Minibinder variants against sigma-70 region 2

The starting design is a 92-residue minibinder that rests its first and fifth helices against a mostly helical surface of its target, sigma-70 region 2 from Eubacteriales.

Target sequence: MHREIESMLIYLSMIDSLEGKQKFEVIYIKYRQLMFYIANKILMDAKDSEDVVHDSFLKVIEIIDKIIDPESPQTRALIVTITENKAIDLYRKHKSKKVVLFDEEYLGVPDQDVLRSVEDVDLFTKAMAALPNRYRDVLLLRYSHGYTVEEISDILSMKPENVKKTIQRARKKLGEILEAEGW

Starting binder: SRFKRALKGIIKLIKYLASQGNKAFNEAFNKTLKKDKDDKDYKKVKKKAKGDSPEDFLEALADELDDEDEDIDEDFILLVLFVLLSFALRHL

Co-folded model of the target and the binder:
């Protein structure tokens, strides 16, 4: 409680306008715990998850003027997507550490099918991290969060036909990256 | 397609993880697929499944993906792929 209040005051000091401060305060109170939960589902590490939550709030500060209604479903989806993107990026950076620790502490030899499957998860995560941000955004909103094209249209302020085209382009680009990595 | 190969790979990993008696996987998987129970591809795979478990569904899905004549919608493949990847990332 005391540390969360101190953290929020630090973030508020980075925002120039009163309107921006008011919007950020609402976002912080409403979404901090959800953001931690989302990050921890990907990272399974509380310390890394707190780092992601911090980095995500810094991104929110950067775009605070573009957020119209901090309590809207559109804002929630944006906050969630920012958090997921940051978590995926951090997961990718830390994969080599976990692999090394995993190899050193295991005495058994995993089955070859299991090893290939772990490599497939790693390749997919790398491909997602290599996507342009807008492509990754639409794929996560559509397939990770289950939003319809119409809901994504509202979230990203795009026409539905443009959402459809962006999803198609994102799927094509993801497929190209995966093929280049040997899938 | 490339996503079909990706899904086949992740299915193998998930079946291995599920074989370790992971009840949390069963609950999360069933809850997520509840939204898609009316999907034609979901129904096709479910009809072929030997039982009601997520493992039975994934086995049937893997068999469908190996069938060169079957044309499962790429949108459905991606939906399942992302559910499974989210689970795998939590348990690796």
């Amino acid at each position: 409680m005391h540390r969360e209040i101190e953290s929020m005051l630090i973030y508020l000091s980075m925002i120039d306008s009163l309107e921006g401060k008011q919007k950020f305060e609402v976002i912080y109170i409403k979404y901090r715990q959800l953001m931690f939960y989302i990050a921890n589902k990907i990272l399974m590490d509380a310390k890394d998850s707190e780092d992601v939550v911090h980095d995500s709030f810094l991104k929110v500060i950067e775009i605070i003027d573009k957020i119209i209604d901090p309590e809207s479903p559109q804002t929630r989806a944006l906050i969630v997507t920012i958090t997921e993107n940051k978590a995926i990026d951090l997961y990718r950076k830390h994969k080599s550490k976990k692999v090394v620790l995993f190899d050193e502490e295991y005495l058994g030899v995993p089955d070859q099918d299991v090893l290939r499957s772990v490599e497939d998860v790693d390749l997919f995560t790398k491909a997602m991290a290599a996507l342009p941000n807008r492509y990754r955004d639409v794929l996560l909103l559509r397939y990770s969060h289950g939003y319809t094209v119409e809901e994504i249209s509202d979230i990203l302020s795009m026409k539905p036909e443009n959402v459809k085209k962006t999803i198609q382009r994102a799927r094509k680009k993801l497929g190209e990256i995966l093929e280049a990595e040997g899938w | 397609s490339r996503f079909k190969r990706a899904l086949k790979g992740i299915i193998k990993l998930i079946k291995y993880l599920a074989s370790q008696g992971n009840k949390a996987f069963n609950e999360a998987f069933n809850k997520t697929l509840k939204k898609d129970k009316d999907d034609k591809d979901y129904k096709k795979v479910k009809k072929k499944a030997k039982g009601d478990s997520p493992e039975d569904f994934l086995e049937a899905l893997a068999d469908e993906l190996d069938d060169e004549d079957e044309d499962i919608d790429e949108d459905f493949i991606l939906l399942v792929l992302f559910v499974l990847l989210s689970f795998a990332l939590r348990h690796l």

On binder helix 1, Phe3 lies against target Leu174 and Leu178. On helix 5, binder Phe82 sits in a largely hydrophobic pocket, while Glu74 and Asp75 pair with target arginines. All structures and outcomes here are computed predictions, with no binding measurements behind them. Each round mutates the incumbent, the best design so far, and is judged against it.

1. Binder Phe3 touches target Leu174, Gly175 and Leu178. What comes of changing phenylalanine 3 to aspartate? The variant ranks far lower and has no reliable pose. A short, charged side chain probably cannot replace a ring on this nonpolar patch.

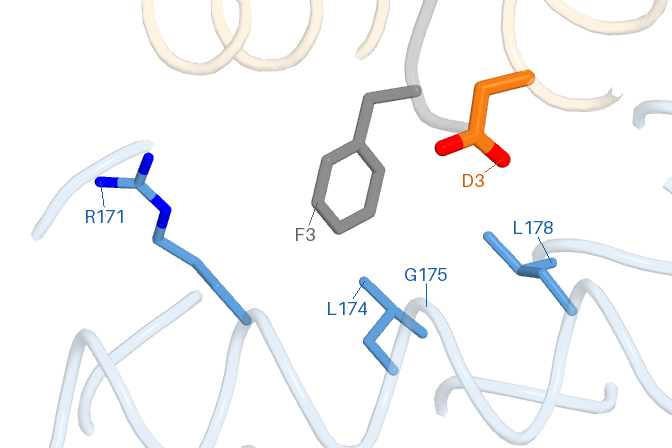
Phenylalanine 3 (gray) to aspartate (orange), overlaid on the incumbent's pose, with target Arg171, Leu174, Gly175 and Leu178 in blue. In every panel, a dashed line is a polar contact in that particular model; a bond that most other predictions lack is treated as absent in the text.

2. How does glutamate 74 to tryptophan fare, given that the glutamate lies against target Arg171 in a salt bridge? It is predicted to be severely damaging. The binder's placement becomes uncertain, and either the lost charge pair or the added bulk could be responsible.

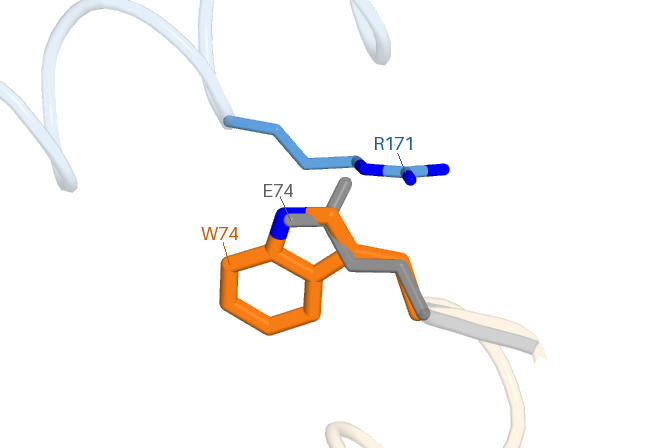
Glutamate 74 to tryptophan, overlaid on the incumbent's pose beside target Arg171.

3. Binder Arg2 forms a salt bridge with target Glu179, and binder Phe82 nestles among target Phe124, Met128, Leu139, Leu140, Tyr143 and Ser144. What follows from arginine 2 to aspartate with phenylalanine 82 to valine? The pair ranks far lower, without a dependable pose. Charge repulsion and an underfilled pocket are both plausible, but this round cannot separate them.

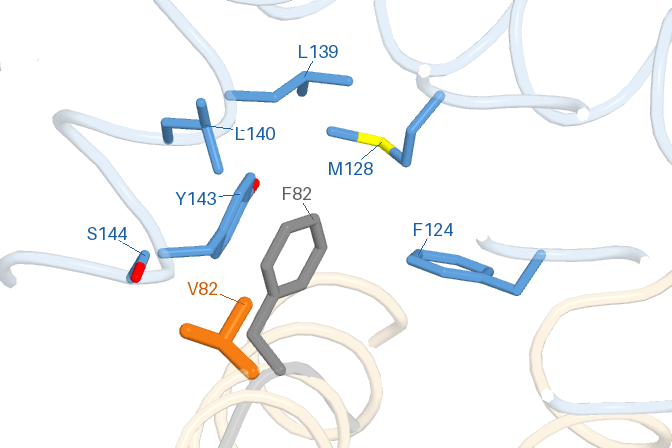
Phenylalanine 82 to valine, overlaid on the incumbent's pose among target Phe124, Met128, Leu140 and Tyr143.

4. What about arginine 2 to histidine alone, at that salt bridge with target Glu179? The mutation is predicted to be tolerated, with about the same rank, and the incumbent stays. His2 still touches the glutamate without the bridge, suggesting that this charge pair is dispensable. Binder Arg5 gains a hydrogen bond to the backbone of target Gly182, while binder Leu89 leaves target Val121.

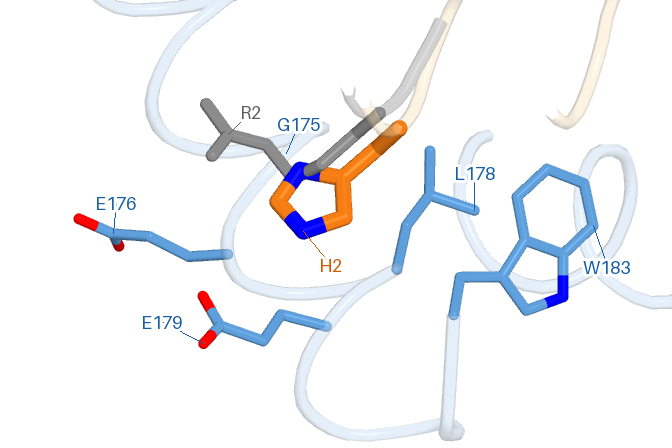
Arginine 2 to histidine near target Gly175, Leu178, Glu179 and Trp183.

5. Binder Leu78 leans on target Tyr143 and Arg171, whereas binder Ala88 only grazes target Val121. Where do leucine 78 to valine and alanine 88 to methionine leave the design? It ranks lower, and no trustworthy pose emerges. Valine's shorter reach or methionine's extra length may be at fault.

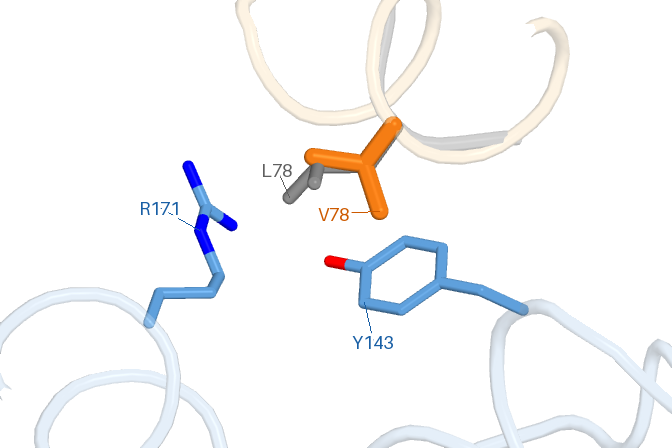
Leucine 78 to valine, overlaid on the incumbent's pose beside target Tyr143 and Arg171.

6. Binder Asp75 makes a salt bridge with target Arg142 and both touches and hydrogen-bonds to target Tyr143. What does aspartate 75 to tyrosine do? This is predicted to be damaging. The new contacts are uncertain, but a large neutral ring seems unlikely to reproduce the carboxylate's polar network.

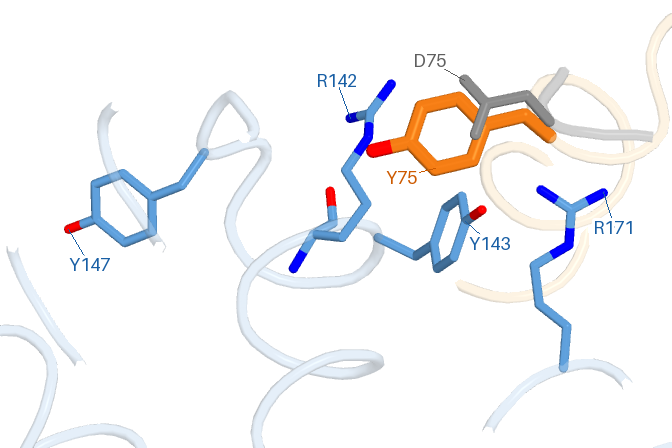
Aspartate 75 to tyrosine, overlaid on the incumbent's pose near target Arg142, Tyr143, Tyr147 and Arg171.

7. In the pocket lined by target Phe124, Met128, Leu140 and Tyr143, what is the effect of phenylalanine 82 to leucine? The design ranks far lower and cannot be placed with confidence. Since leucine is also hydrophobic, the pocket appears to need the ring's size or flat shape.

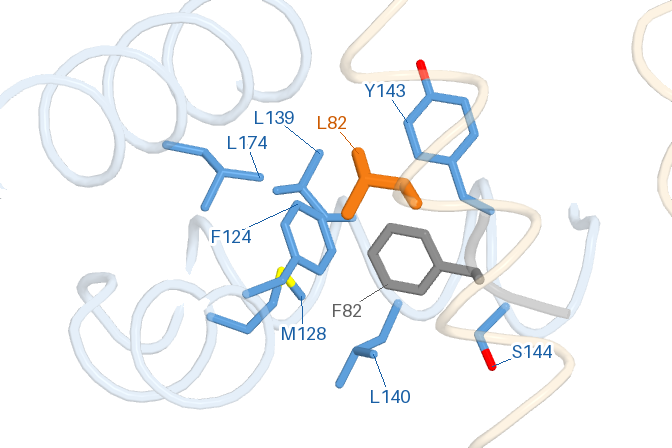
Phenylalanine 82 to leucine among target Phe124, Met128, Leu139, Leu140 and Tyr143.

8. With binder Arg2 still paired to target Glu179, how does arginine 2 to valine compare? It ranks higher and becomes the incumbent. Val2 fits against target Gly175, Leu178, Glu179 and Trp183, so compact nonpolar packing seems worth more here than the salt bridge. Elsewhere, binder Leu92 meets target Val118, while binder Arg5 and Ile10 lose some packing.

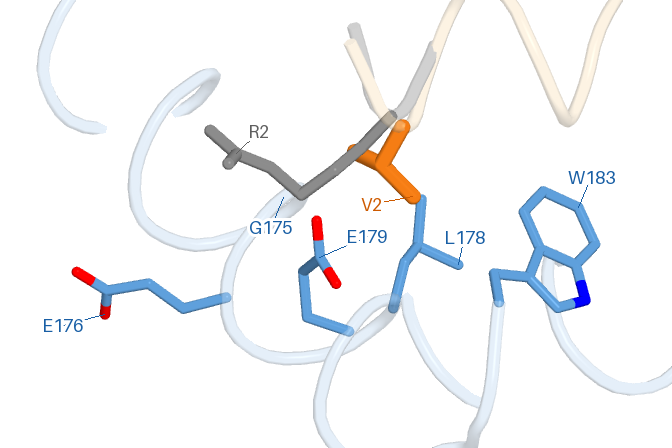
Arginine 2 to valine near target Gly175, Leu178, Glu179 and Trp183.

9. Binder Arg90 touches target Lys41, and the binder's terminal loop residue Leu92 touches target Val118. What results from arginine 90 to tryptophan plus leucine 92 to phenylalanine? The rank is essentially unchanged, so neither is kept. Trp90 reaches target Ile42, Met128 and Leu140 and hydrogen-bonds to Thr125, while the Phe92 backbone bonds to target Lys41. Binder Leu79 loses target Tyr143, but the contacts do not clearly explain the tie.

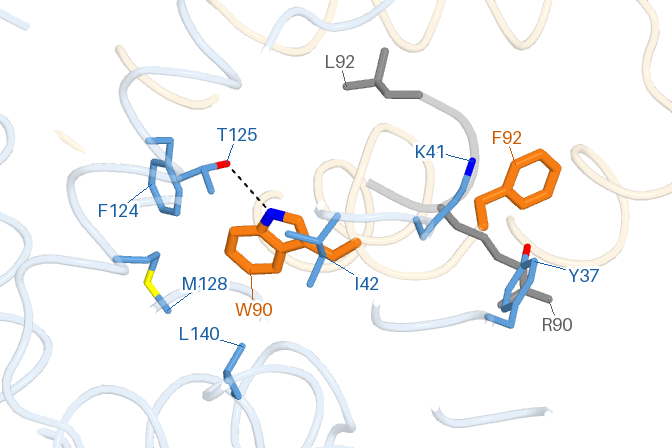
Arginine 90 to tryptophan and leucine 92 to phenylalanine, with the old binder overlaid on the new pose, near target Lys41, Ile42, Thr125 and Met128.

10. Does arginine 90 to tyrosine, at the same contact with target Lys41, make a difference? The variant ranks about level, and the incumbent remains. Tyr90 also rests on that lysine, and binder Leu92 picks up target Phe102. Position 90 appears to accept various large side chains.

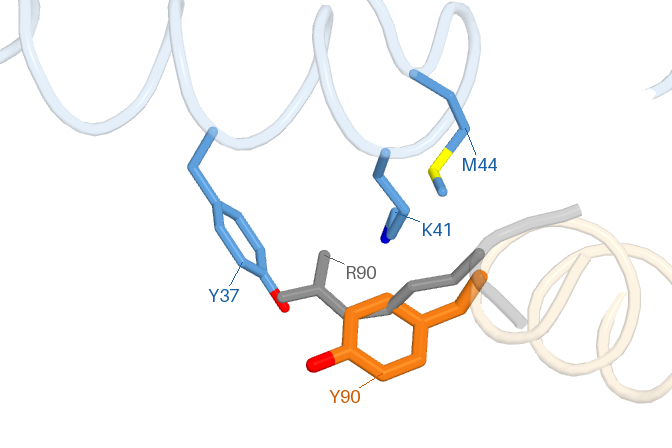
Arginine 90 to tyrosine beside target Tyr37, Lys41 and Met44.

11. Binder Val2 contacts target Gly175, Leu178, Glu179 and Trp183, and binder Arg5 hydrogen-bonds to that tryptophan's backbone. How do valine 2 to tyrosine and arginine 5 to leucine fare? Together they are predicted to be damaging. Both new residues touch target Trp183, and Tyr2 hydrogen-bonds to target Glu179, but position 2 no longer meets Gly175 or Leu178. That loss, or the missing backbone bond at position 5, may explain the drop.

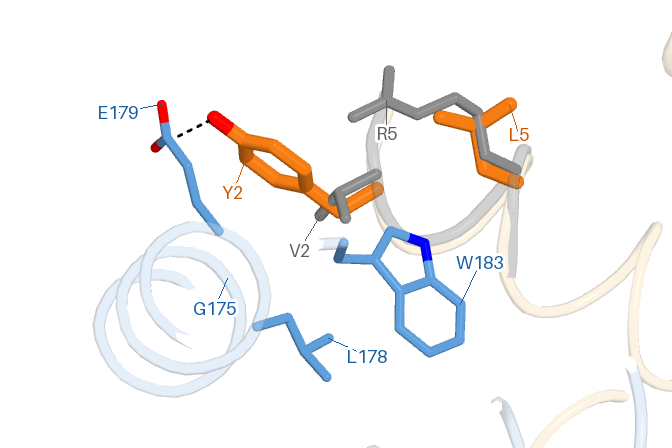
Valine 2 to tyrosine and arginine 5 to leucine near target Gly175, Leu178, Glu179 and Trp183.

12. Binder Leu85, a turn beyond Phe82, lies on target Val121 and Phe124. What happens with leucine 85 to tryptophan? The mutation is predicted to be advantageous and is carried forward. Trp85 spans target Ile88, Phe124, Thr125, Met128 and Leu140 and hydrogen-bonds to Thr125. The indole probably fills space that leucine leaves open, with a partner for its ring NH.

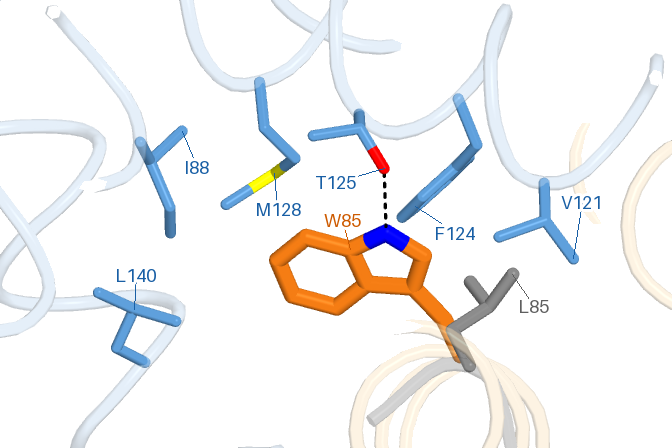
Leucine 85 to tryptophan among target Ile88, Phe124, Thr125, Met128 and Leu140.

13. Binder Gly9 makes a backbone hydrogen bond to target Ser117, and binder Val83 scarcely reaches target Tyr143. What do glycine 9 to arginine and valine 83 to phenylalanine bring? The variant ranks higher, and both mutations enter the incumbent. Arg9 keeps the backbone bond, lies against target Asp120 and Trp183, and forms a salt bridge with Asp120, despite the like charge of target Arg116 nearby. Phe83 stays peripheral. The contacts point toward Arg9, but neither mutation is tested alone.

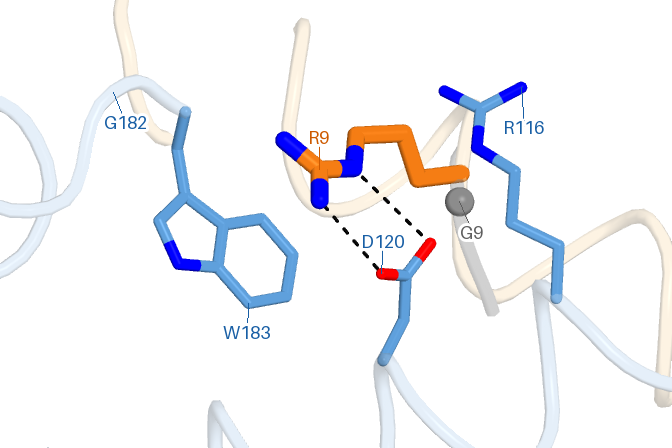
Glycine 9 to arginine near target Arg116, Asp120, Gly182 and Trp183.

14. Binder Arg9 now pairs with target Asp120, while binder Leu78 still touches target Tyr143 and Arg171. Where does arginine 9 to methionine with leucine 78 to tyrosine rank? It ranks lower. Met9 touches target Arg116 and Asp120 without a salt bridge, Tyr78 keeps the leucine's partners, and binder Arg5 loses a salt bridge to target Glu179. Lost charge pairing is a plausible cause, though the tyrosine's bulk may contribute.

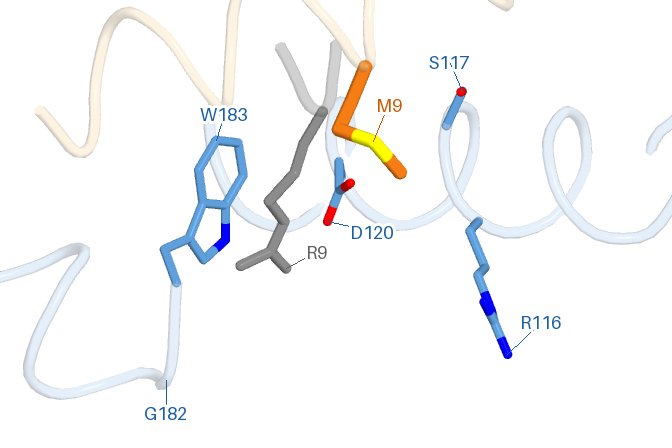
Arginine 9 to methionine near target Arg116, Ser117, Asp120 and Trp183.

15. Binder Ile10 touches target Phe124, and binder Asp75 now links target Arg142, Arg171 and Tyr143. What is the effect of isoleucine 10 to tryptophan with aspartate 75 to tryptophan? The combination is predicted to be severely damaging. Trp10 spreads over target Asp120, Val121, Phe124 and Trp183, but Trp75 merely brushes the aspartate's former partners. Losing that polar network is a likely cause, consistent with round 6, although Trp10 may also crowd its neighbours.

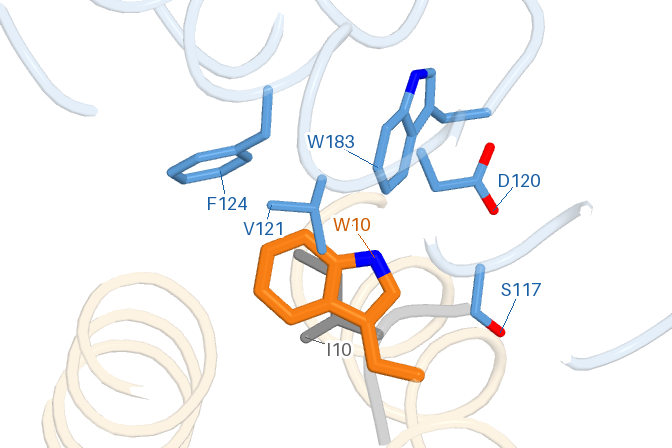
Isoleucine 10 to tryptophan near target Asp120, Val121, Phe124 and Trp183.

The best design overall comes from round 13 and carries arginine 2 to valine, glycine 9 to arginine, valine 83 to phenylalanine and leucine 85 to tryptophan. It ranks far higher than the start, and its interface is predicted with confidence.

Final binder: SVFKRALKRIIKLIKYLASQGNKAFNEAFNKTLKKDKDDKDYKKVKKKAKGDSPEDFLEALADELDDEDEDIDEDFILLVLFFLWSFALRHL

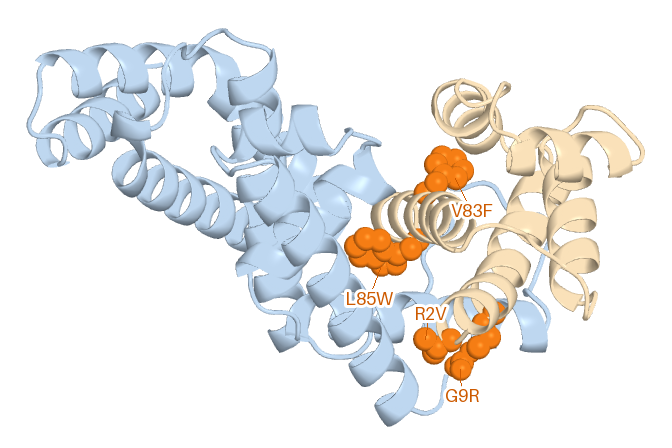
The final complex, with the target pale blue, the binder pale orange and side chains that differ from the start as orange spheres.

Against this target, the predictions favor aromatic anchors on the binder: Phe3 against target Leu174 and Leu178, and Phe82 and Trp85 around target Phe124 and Met128. They also favor a compact nonpolar residue at binder position 2, and acids at 74 and 75 facing target Arg171 and Arg142. Arginine at binder position 9, opposite target Asp120, and leucine at 78 look useful, though the evidence comes only from paired mutations. The changes to avoid are an acid at position 3, a smaller aliphatic residue at 82, and aromatic rings in place of the two acids. Rings at binder positions 90 and 92 bring no clear predicted gain, even where they add contacts.